Biochemist: The target is an arachnid protein containing a glycolipid transfer protein domain, and the binder is a 69-residue minibinder.

Target sequence: MLFSVCKQFPEVTDGKIEVVPFLEASKEIVKFVEILGTVFSPVKNDISGNIEKLSKIHHSDEAKFSTLNGIVEHELPLERQHQIGIDALLWLKRALEYVNVFLSCFAEDGKQPPCSENMSAFFHKAYEEKLKPFHGWIVQKVFGLIVIAAPSRSSLLKLLSGGKDPVPEEEIIKDIEQFLIGLNSNIDTINRLYVTHNLHFNHKV

Starting binder: SEEDEEEELFIELIREAREYGDDEIAKKLQELYEELRRTPEDDKEEREKIIIQFIELAVELIKKIRRRQ

Computed backbone of the complex, before any changes:
């Protein structure tokens, strides 16, 4: 997987995010989670399922649901059980935040050698900050198992070059940092939207 | 230690399956845990395969618990 050719998260205009480019960029995150290893299938499946829910809503009326804002605002008067897009976007955003923290840690560590082959601290930090508050304790134990079998730094670098050697690590890090600019902008915008409408629900799964 | 913390993850999930009352999942988790303990630590590929199966069963347990809630 090459971050240099990933579809970027869209520019935010007037606090609004276009659904199509947002979901296309979110599919790049699915690809990234897939290359982390089969142990991450629960994370991959959660992201993919929420993308599918949002895509289905968008296609039901492409003009009305052209922005994430439009989907969320349409569902505000509905009962909680019918707020399918609000719930899907909440969980998708949390997963995007998790990946964002991991990639940020990975990129920063690569600028300050020597680098450790064991990346478990980056996975744990991302989890503790972005997902753990919303997970029941059995789900938390499953995440602990995932980290045991997560890839080493050198293995991940090889996968991020399309499996070729040698890999210009500096270019991989630069491309990650470029990708994170749009990701951070979209996360911040979604978080502000959810604050505005009091949608940051705290129930645990 | 890190190894003790990792071992506790497996043991705690097996206990949860037993407390939930799913004897089939609990038996399969116990068998995978025993297989993992017999697998050399440097055999990362085989250990990963066992961990994946353990995770799949744990996810199945979570789904069953949620359906009763």
């Amino acid at each position: 997987m090459l971050f240099s050719v990933c579809k970027q998260f869209p520019e935010v205009t007037d606090g609004k995010i276009e659904v199509v480019p947002f979901l296309e960029a979110s599919k790049e995150i699915v690809k990234f989670v897939e290359i982390l290893g089969t142990v991450f299938s629960p994370v991959k499946n959660d992201i993919s399922g929420n993308i599918e829910k949002l895509s289905k809503i968008h296609h039901s009326d492409e003009a009305k649901f052209s922005t994430l804002n439009g989907i969320v605002e349409h569902e505000l008067p509905l009962e909680r059980q019918h707020q399918i897009g609000i719930d899907a976007l909440l969980w998708l955003k949390r997963a995007l935040e998790y990946v964002n923290v991991f990639l940020s840690c990975f990129a920063e560590d690569g600028k300050q050698p020597p680098c450790s082959e064991n990346m478990s601290a980056f996975f744990h930090k991302a989890y503790e900050e972005k997902l753990k508050p919303f997970h029941g304790w059995i789900v938390q134990k499953v995440f602990g198992l995932i980290v045991i079998a997560a890839p080493s730094r050198s293995s991940l670098l090889k996968l991020l070059s399309g499996g070729k050697d040698p890999v210009p690590e500096e270019e991989i890090i630069k491309d990650i940092e470029q990708f994170l600019i749009g990701l951070n902008s979209n996360i911040d915008t979604i978080n502000r939207l959810y604050v505005t409408h009091n949608l940051h629900f705290n129930h645990k799964v | 230690s890190e190894e003790d913390e990792e071992e506790e993850l497996f043991i705690e999930l097996i206990r949860e399956a037993r407390e939930y009352g799913d004897d089939e999942i609990a038996k399969k988790l116990q068998e995978l845990y025993e297989e993992l303990r017999r697998t050399p630590e440097d055999d990362k590929e085989e250990r990963e395969k066992i961990i994946i199966q353990f995770i799949e069963l744990a996810v199945e347990l979570i789904k069953k618990i949620r359906r009763r809630q």

What is the site like?

Structural biologist: It is mostly helical and hydrophobic, including target residues Thr38, Val39, Pro42 and the stretch from Ile138 to Ala149, where Lys141 adds a positive charge. Binder helices 1 and 3 face it. All structures and binding effects here come from computed models rather than measurement.

Biochemist: Each variant builds on the running best, initially the starting binder. Take Ile52Leu/Glu56Asn in helix 3. Ile52 rests on target Thr38 and Val39; Glu56 has no steady partner. Is binding impaired?

Structural biologist: Not at all; predicted binding is enhanced, making this the running best. Leu52 keeps both neighbors, and Asn56 grazes target Ser41. Either substitution could be responsible.

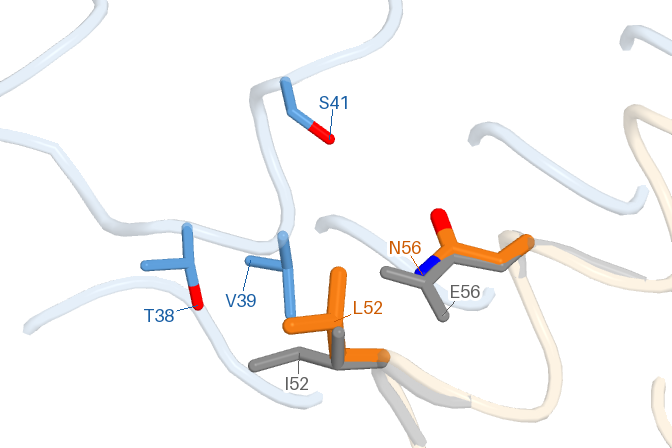
Ile52Leu/Glu56Asn near Thr38, Val39 and Ser41, with old side chains gray, new ones orange and target residues blue. Only one of the repeated predictions is pictured each time, with dashes for its possible hydrogen bonds; the text follows the consensus of the predictions, so the two can differ.

Biochemist: In helix 3, Val59 brushes target Pro42, and Ile65 brushes Ile138. Should Val59Ala/Ile65Met be avoided?

Structural biologist: Yes, predicted binding drops sharply. Met65 settles against Ile138, but Ala59 has no steady contact. Even valine's light touch may matter, though neither substitution is isolated.

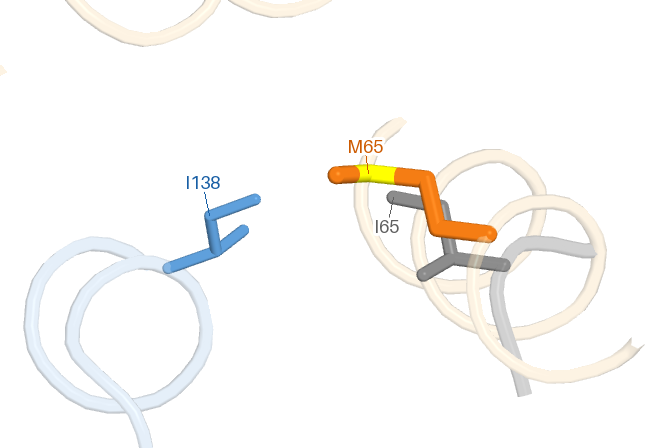
Ile65Met beside target Ile138.

Biochemist: I worry that Ala26Tyr/Lys49Glu/Leu52Val/Arg66Gln might wreck binding. Ala26 and Lys49 lack steady contacts, Leu52 meets target Thr38 and Val39, and Arg66 meets Val205. Should I?

Structural biologist: No, it seems to leave predicted binding alone, and the running best stays. Tyr26 and Glu49 engage nothing, and Val52 keeps both partners. Gln66 only skims Val205, and binder Ile51 loses Leu145 and Ile148, suggesting those contacts are dispensable.

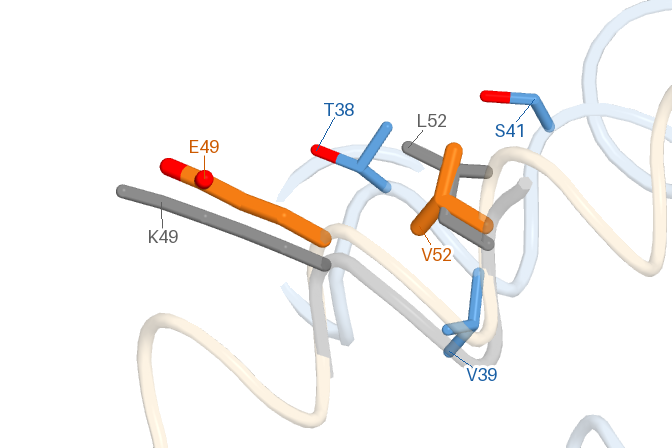
Leu52Val/Lys49Glu with target Thr38, Val39 and Ser41.

Biochemist: In helix 3, Glu48 grazes target Gly37, Thr38, Val39 and Ala149, while Phe54 lies against Leu145. Does Glu48Gln/Phe54Leu reduce the binder's hold?

Structural biologist: Yes, the modelled hold is greatly reduced. Gln48 hydrogen-bonds to the Ala149 backbone, but Leu54 hardly reaches Leu145, and binder Leu13 loses it too. Poorer coverage of that hydrophobic residue may outweigh the new bond.

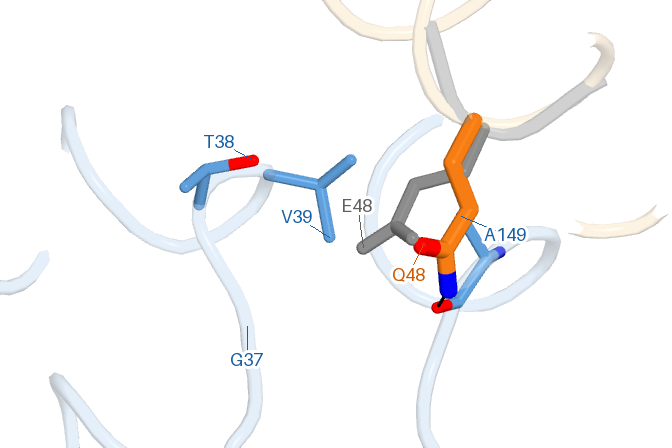
Glu48Gln with target Gly37, Thr38, Val39 and Ala149.

Biochemist: Leu9, in helix 1, contacts target Lys141, Gly144 and Leu145, which Phe54 also covers. Does Leu9Met/Phe54His improve binding?

Structural biologist: No, predicted binding is much worse. Met9 trades Lys141 for Ile148, and His54 only brushes Leu145. A smaller, more polar ring probably suits that leucine poorly, though methionine may share the blame.

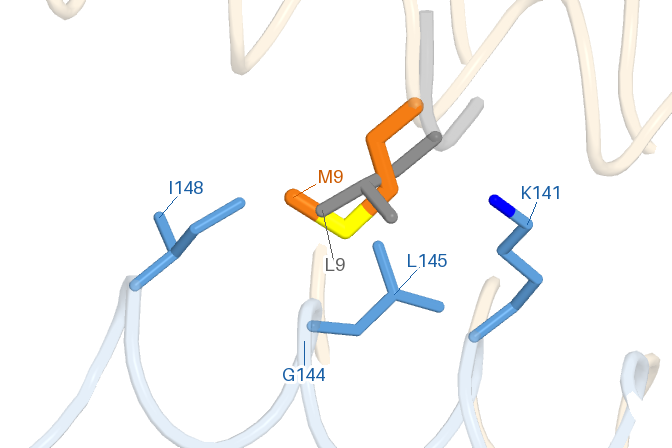
Leu9Met with target Lys141, Gly144, Leu145 and Ile148.

Biochemist: Late in helix 3, Ile62 touches target Ile138 and Val139, and Arg66 touches Val205. True or false: Ile62Ala/Arg66Ala would boost affinity.

Structural biologist: False; predicted affinity goes down. Ala62 keeps only Ile138, and Ala66 loses Val205. Since an earlier variant tolerates Gln66, I suspect the lost hydrophobic bulk at 62.

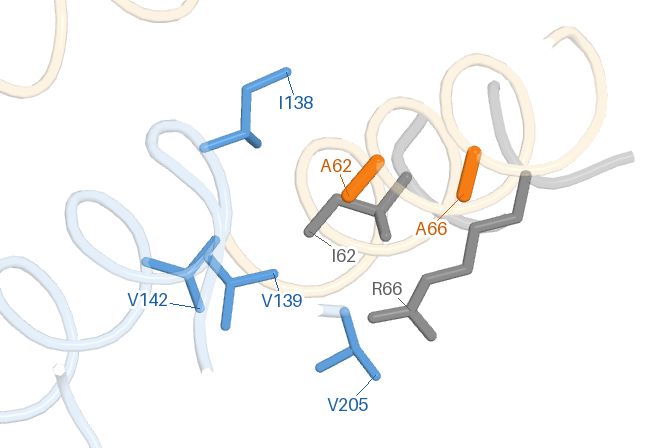
Ile62Ala/Arg66Ala with target Ile138, Val139, Val142 and Val205.

Biochemist: Is binding impaired by Glu8Arg/Phe10Leu/Glu48Tyr/Leu52Val? Glu8 has no steady partner, Phe10 meets target Leu145 and Ile148, Glu48 skims Gly37 to Val39 and Ala149, and Leu52 meets Thr38 and Val39.

Structural biologist: No, predicted binding is enhanced, and this becomes the running best. Tyr48 hydrogen-bonds to the backbone of Thr38 and Val39 and lies against Val39 and Ala149. Arg8 stays free, Leu10 keeps only Leu145, and Val52 retains its partners. Tyrosine plausibly helps by combining a packing ring with a hydroxyl, but it isn't tested alone.

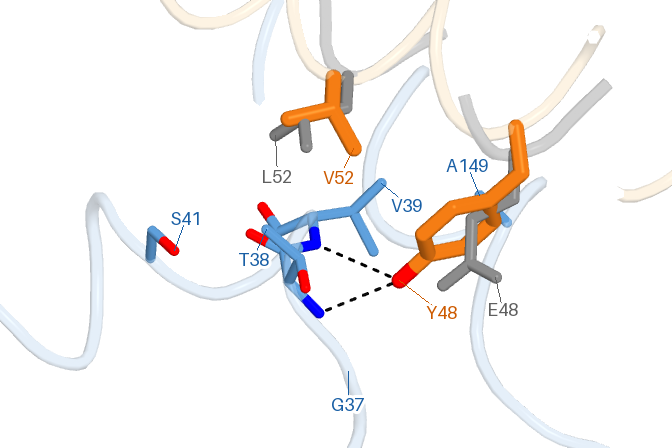
Glu48Tyr/Leu52Val with target Gly37, Thr38, Val39, Ser41 and Ala149.

Biochemist: Tyr48 has those backbone bonds, and Ile55, in helix 3, nestles among target Val39, Pro42, Leu145 and Ile146. Should Tyr48Trp/Ile55Val be avoided?

Structural biologist: Yes, predicted binding falls steeply. Trp48 touches Thr38 and Ala149 but, lacking the hydroxyl, makes no such bonds. The shorter Val55 misses Val39. Both losses could contribute.

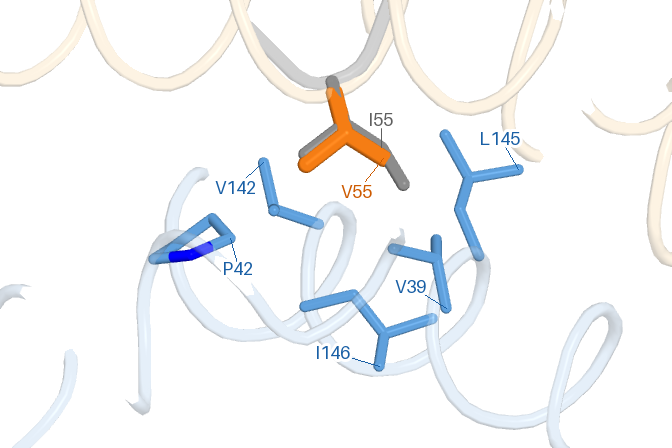
Ile55Val with target Val39, Pro42, Val142, Leu145 and Ile146.

Biochemist: Glu19 in helix 1 and Glu41 in a loop have no steady target contacts. Should I worry about Glu19Lys/Glu41Leu?

Structural biologist: No, predicted binding is about level, and the running best stands. Neither replacement engages the target, which probably explains the indifference.

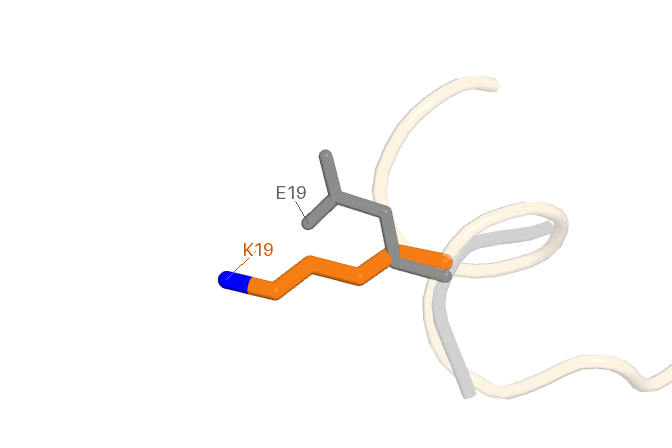
Glu19Lys, with no target residue close enough to draw.

Biochemist: In helix 1, Glu2 hydrogen-bonds to target Asn118, Leu9 contacts Lys141, Gly144 and Leu145, and Glu16 meets Ile138 and Lys141. Ile55 fills its hydrophobic patch. Does Glu2Pro/Leu9Gln/Glu16Ser/Ile55Leu loosen the hold?

Structural biologist: Yes, the computed hold is far looser. Pro2 loses the hydrogen bond, polar Gln9 keeps only Leu145, Ser16 swaps Lys141 for Trp137, and Leu55 swaps Pro42 for Val142. Binder Phe54 also leaves Leu145, so the damage may be distributed.

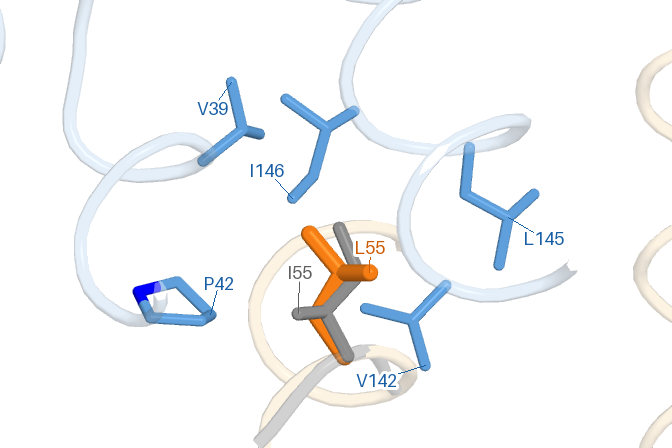
Ile55Leu with target Val39, Pro42, Val142, Leu145 and Ile146.

Biochemist: Glu12, in helix 1, forms a salt bridge with target Lys141; Glu31, in helix 2, contacts nothing steadily; Phe54 and Ile55 share Leu145. Does Glu12Gln/Glu31Ser/Phe54Ile/Ile55Val improve binding?

Structural biologist: No, it makes predicted binding worse. Gln12 replaces the salt bridge with a hydrogen bond, and Ser31 stays free. Ile54 just grazes Leu145, while Val55 loses both it and Val39. Smaller side chains apparently underfill this patch.

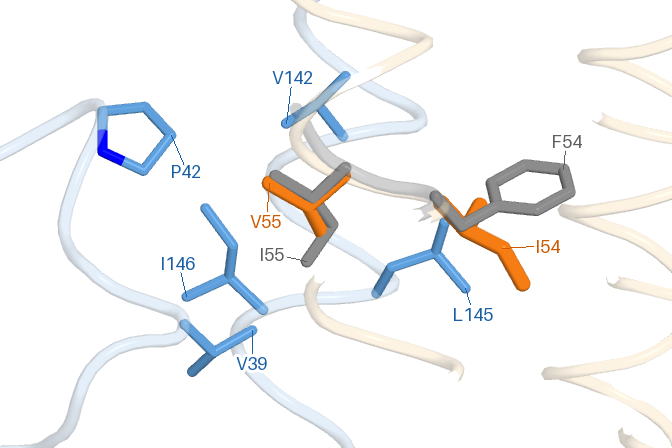
Ile55Val/Phe54Ile with target Val39, Pro42, Val142, Leu145 and Ile146.

Biochemist: Glu12 pairs with target Lys141, Val52 meets Thr38 and Val39, Ile55 spans Val39, Pro42, Leu145 and Ile146, and Ile62 meets Ile138 and Val139. True or false: Glu12Arg/Val52Leu/Ile55Leu/Ile62Asp would boost affinity.

Structural biologist: False; predicted affinity plunges, and the binder shifts position. Leu52 keeps its partners, but Leu55 touches only Val142 and Leu145. Arg12 leaves Lys141 for Trp137, perhaps through repulsion, and Asp62 puts a charge against hydrophobic Ile138 and Val139, which is probably costly.

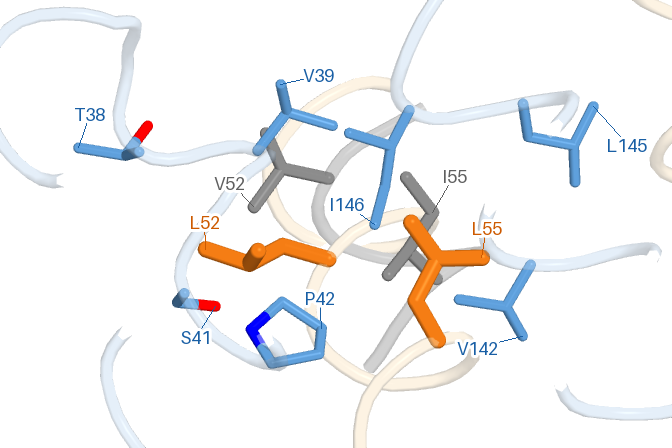
Ile55Leu/Val52Leu with target Thr38, Val39, Pro42, Val142, Leu145 and Ile146.

Biochemist: Leu9 lies along target Lys141, Gly144 and Leu145, and Ile55 reaches from Val39 and Pro42 to Leu145 and Ile146. Is binding impaired by Leu9Met/Ile55Thr?

Structural biologist: Yes, severely, by prediction. Met9 again trades Lys141 for Ile148, and Thr55 retains only Leu145. Threonine is branched like isoleucine, but probably too small and polar here.

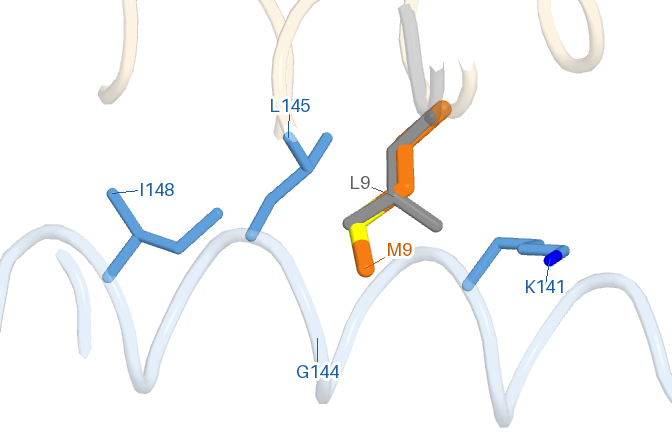
Leu9Met with target Lys141, Gly144, Leu145 and Ile148.

Biochemist: Glu5, in helix 1, rests on target Ile148. In helix 3, Ile55 occupies its patch, while Ala58 grazes Val142 and Leu61 grazes Ile138. Should Glu5Arg/Ile55Val/Ala58Leu/Leu61Phe be avoided?

Structural biologist: Yes, predicted binding drops heavily. Leu58 and Phe61 press more fully on those neighbors, but Arg5 loses Ile148, and Val55 loses Val39 and Leu145. Extra bulk nearby seemingly cannot compensate, and may itself crowd the interface.

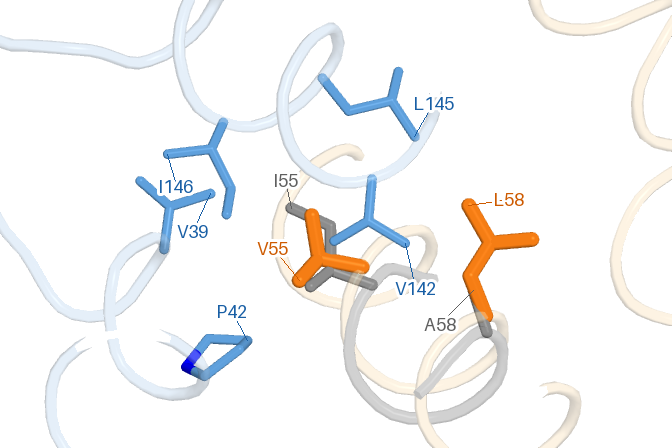
Ile55Val/Ala58Leu with target Val39, Pro42, Val142, Leu145 and Ile146.

Biochemist: Glu2 bonds to target Asn118, Glu6 touches Ile148, Leu13 meets Lys141 and Val142, and Ile55 has its usual hydrophobic partners. Should I worry about Glu2Asn/Glu6Leu/Leu13Tyr/Ile55Met?

Structural biologist: Yes, binding is predicted to worsen greatly. The binder's placement is too uncertain to describe new contacts or assign a cause.

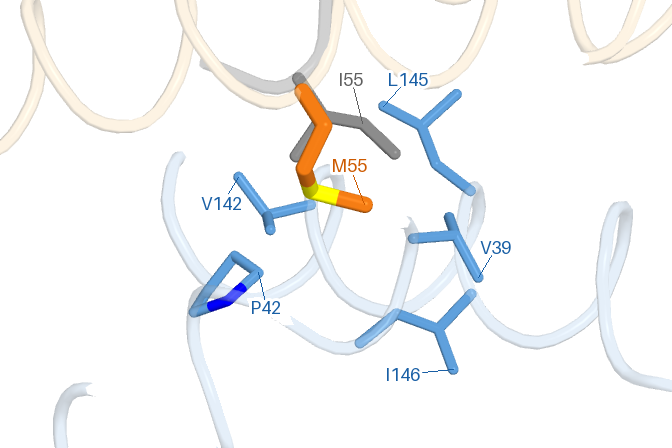
Ile55Met with target Val39, Pro42, Val142, Leu145 and Ile146.

Biochemist: Which design comes out best overall?

Structural biologist: The one carrying Glu8Arg/Phe10Leu/Glu48Tyr/Ile52Val/Glu56Asn relative to the start. Its predicted binding is far better than the starting binder's, and its interface is confidently modelled.

Final binder: SEEDEEERLLIELIREAREYGDDEIAKKLQELYEELRRTPEDDKEERYKIIVQFINLAVELIKKIRRRQ

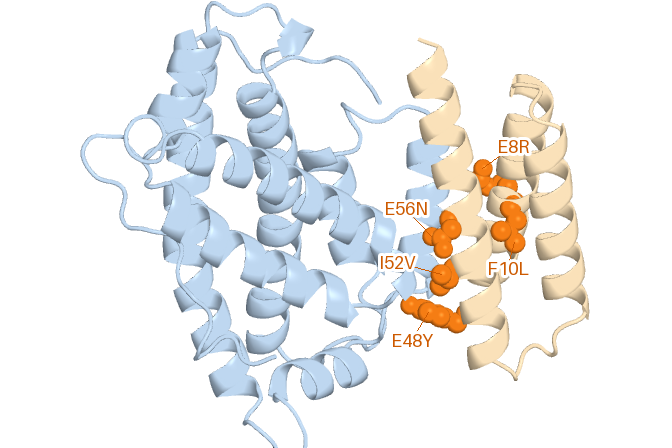
The final complex, with the target pale blue, the binder pale orange and side chains differing from the start as orange spheres.

Biochemist: So what does this target want from a binder?

Structural biologist: The predictions favor hydrophobic coverage of target Leu145 and its surroundings by binder Leu9, Phe54 and Ile55. Every variant replacing one of these fares worse, although always with other substitutions present. Position 55 seems to need isoleucine's size and branching, and 54 a large nonpolar ring.

Around that core, they favor Tyr48 bonding to the backbone of target Thr38 and Val39, binder Val59 against Pro42, Ile62 against Ile138 and Val139, and acidic Glu12 facing Lys141. Position 52 accepts isoleucine, leucine or valine, and noncontacting positions such as 19 and 41 look permissive. The predictions argue against shrinking the core side chains, putting polar or charged groups on the hydrophobic patches, and placing a positive charge opposite target Lys141.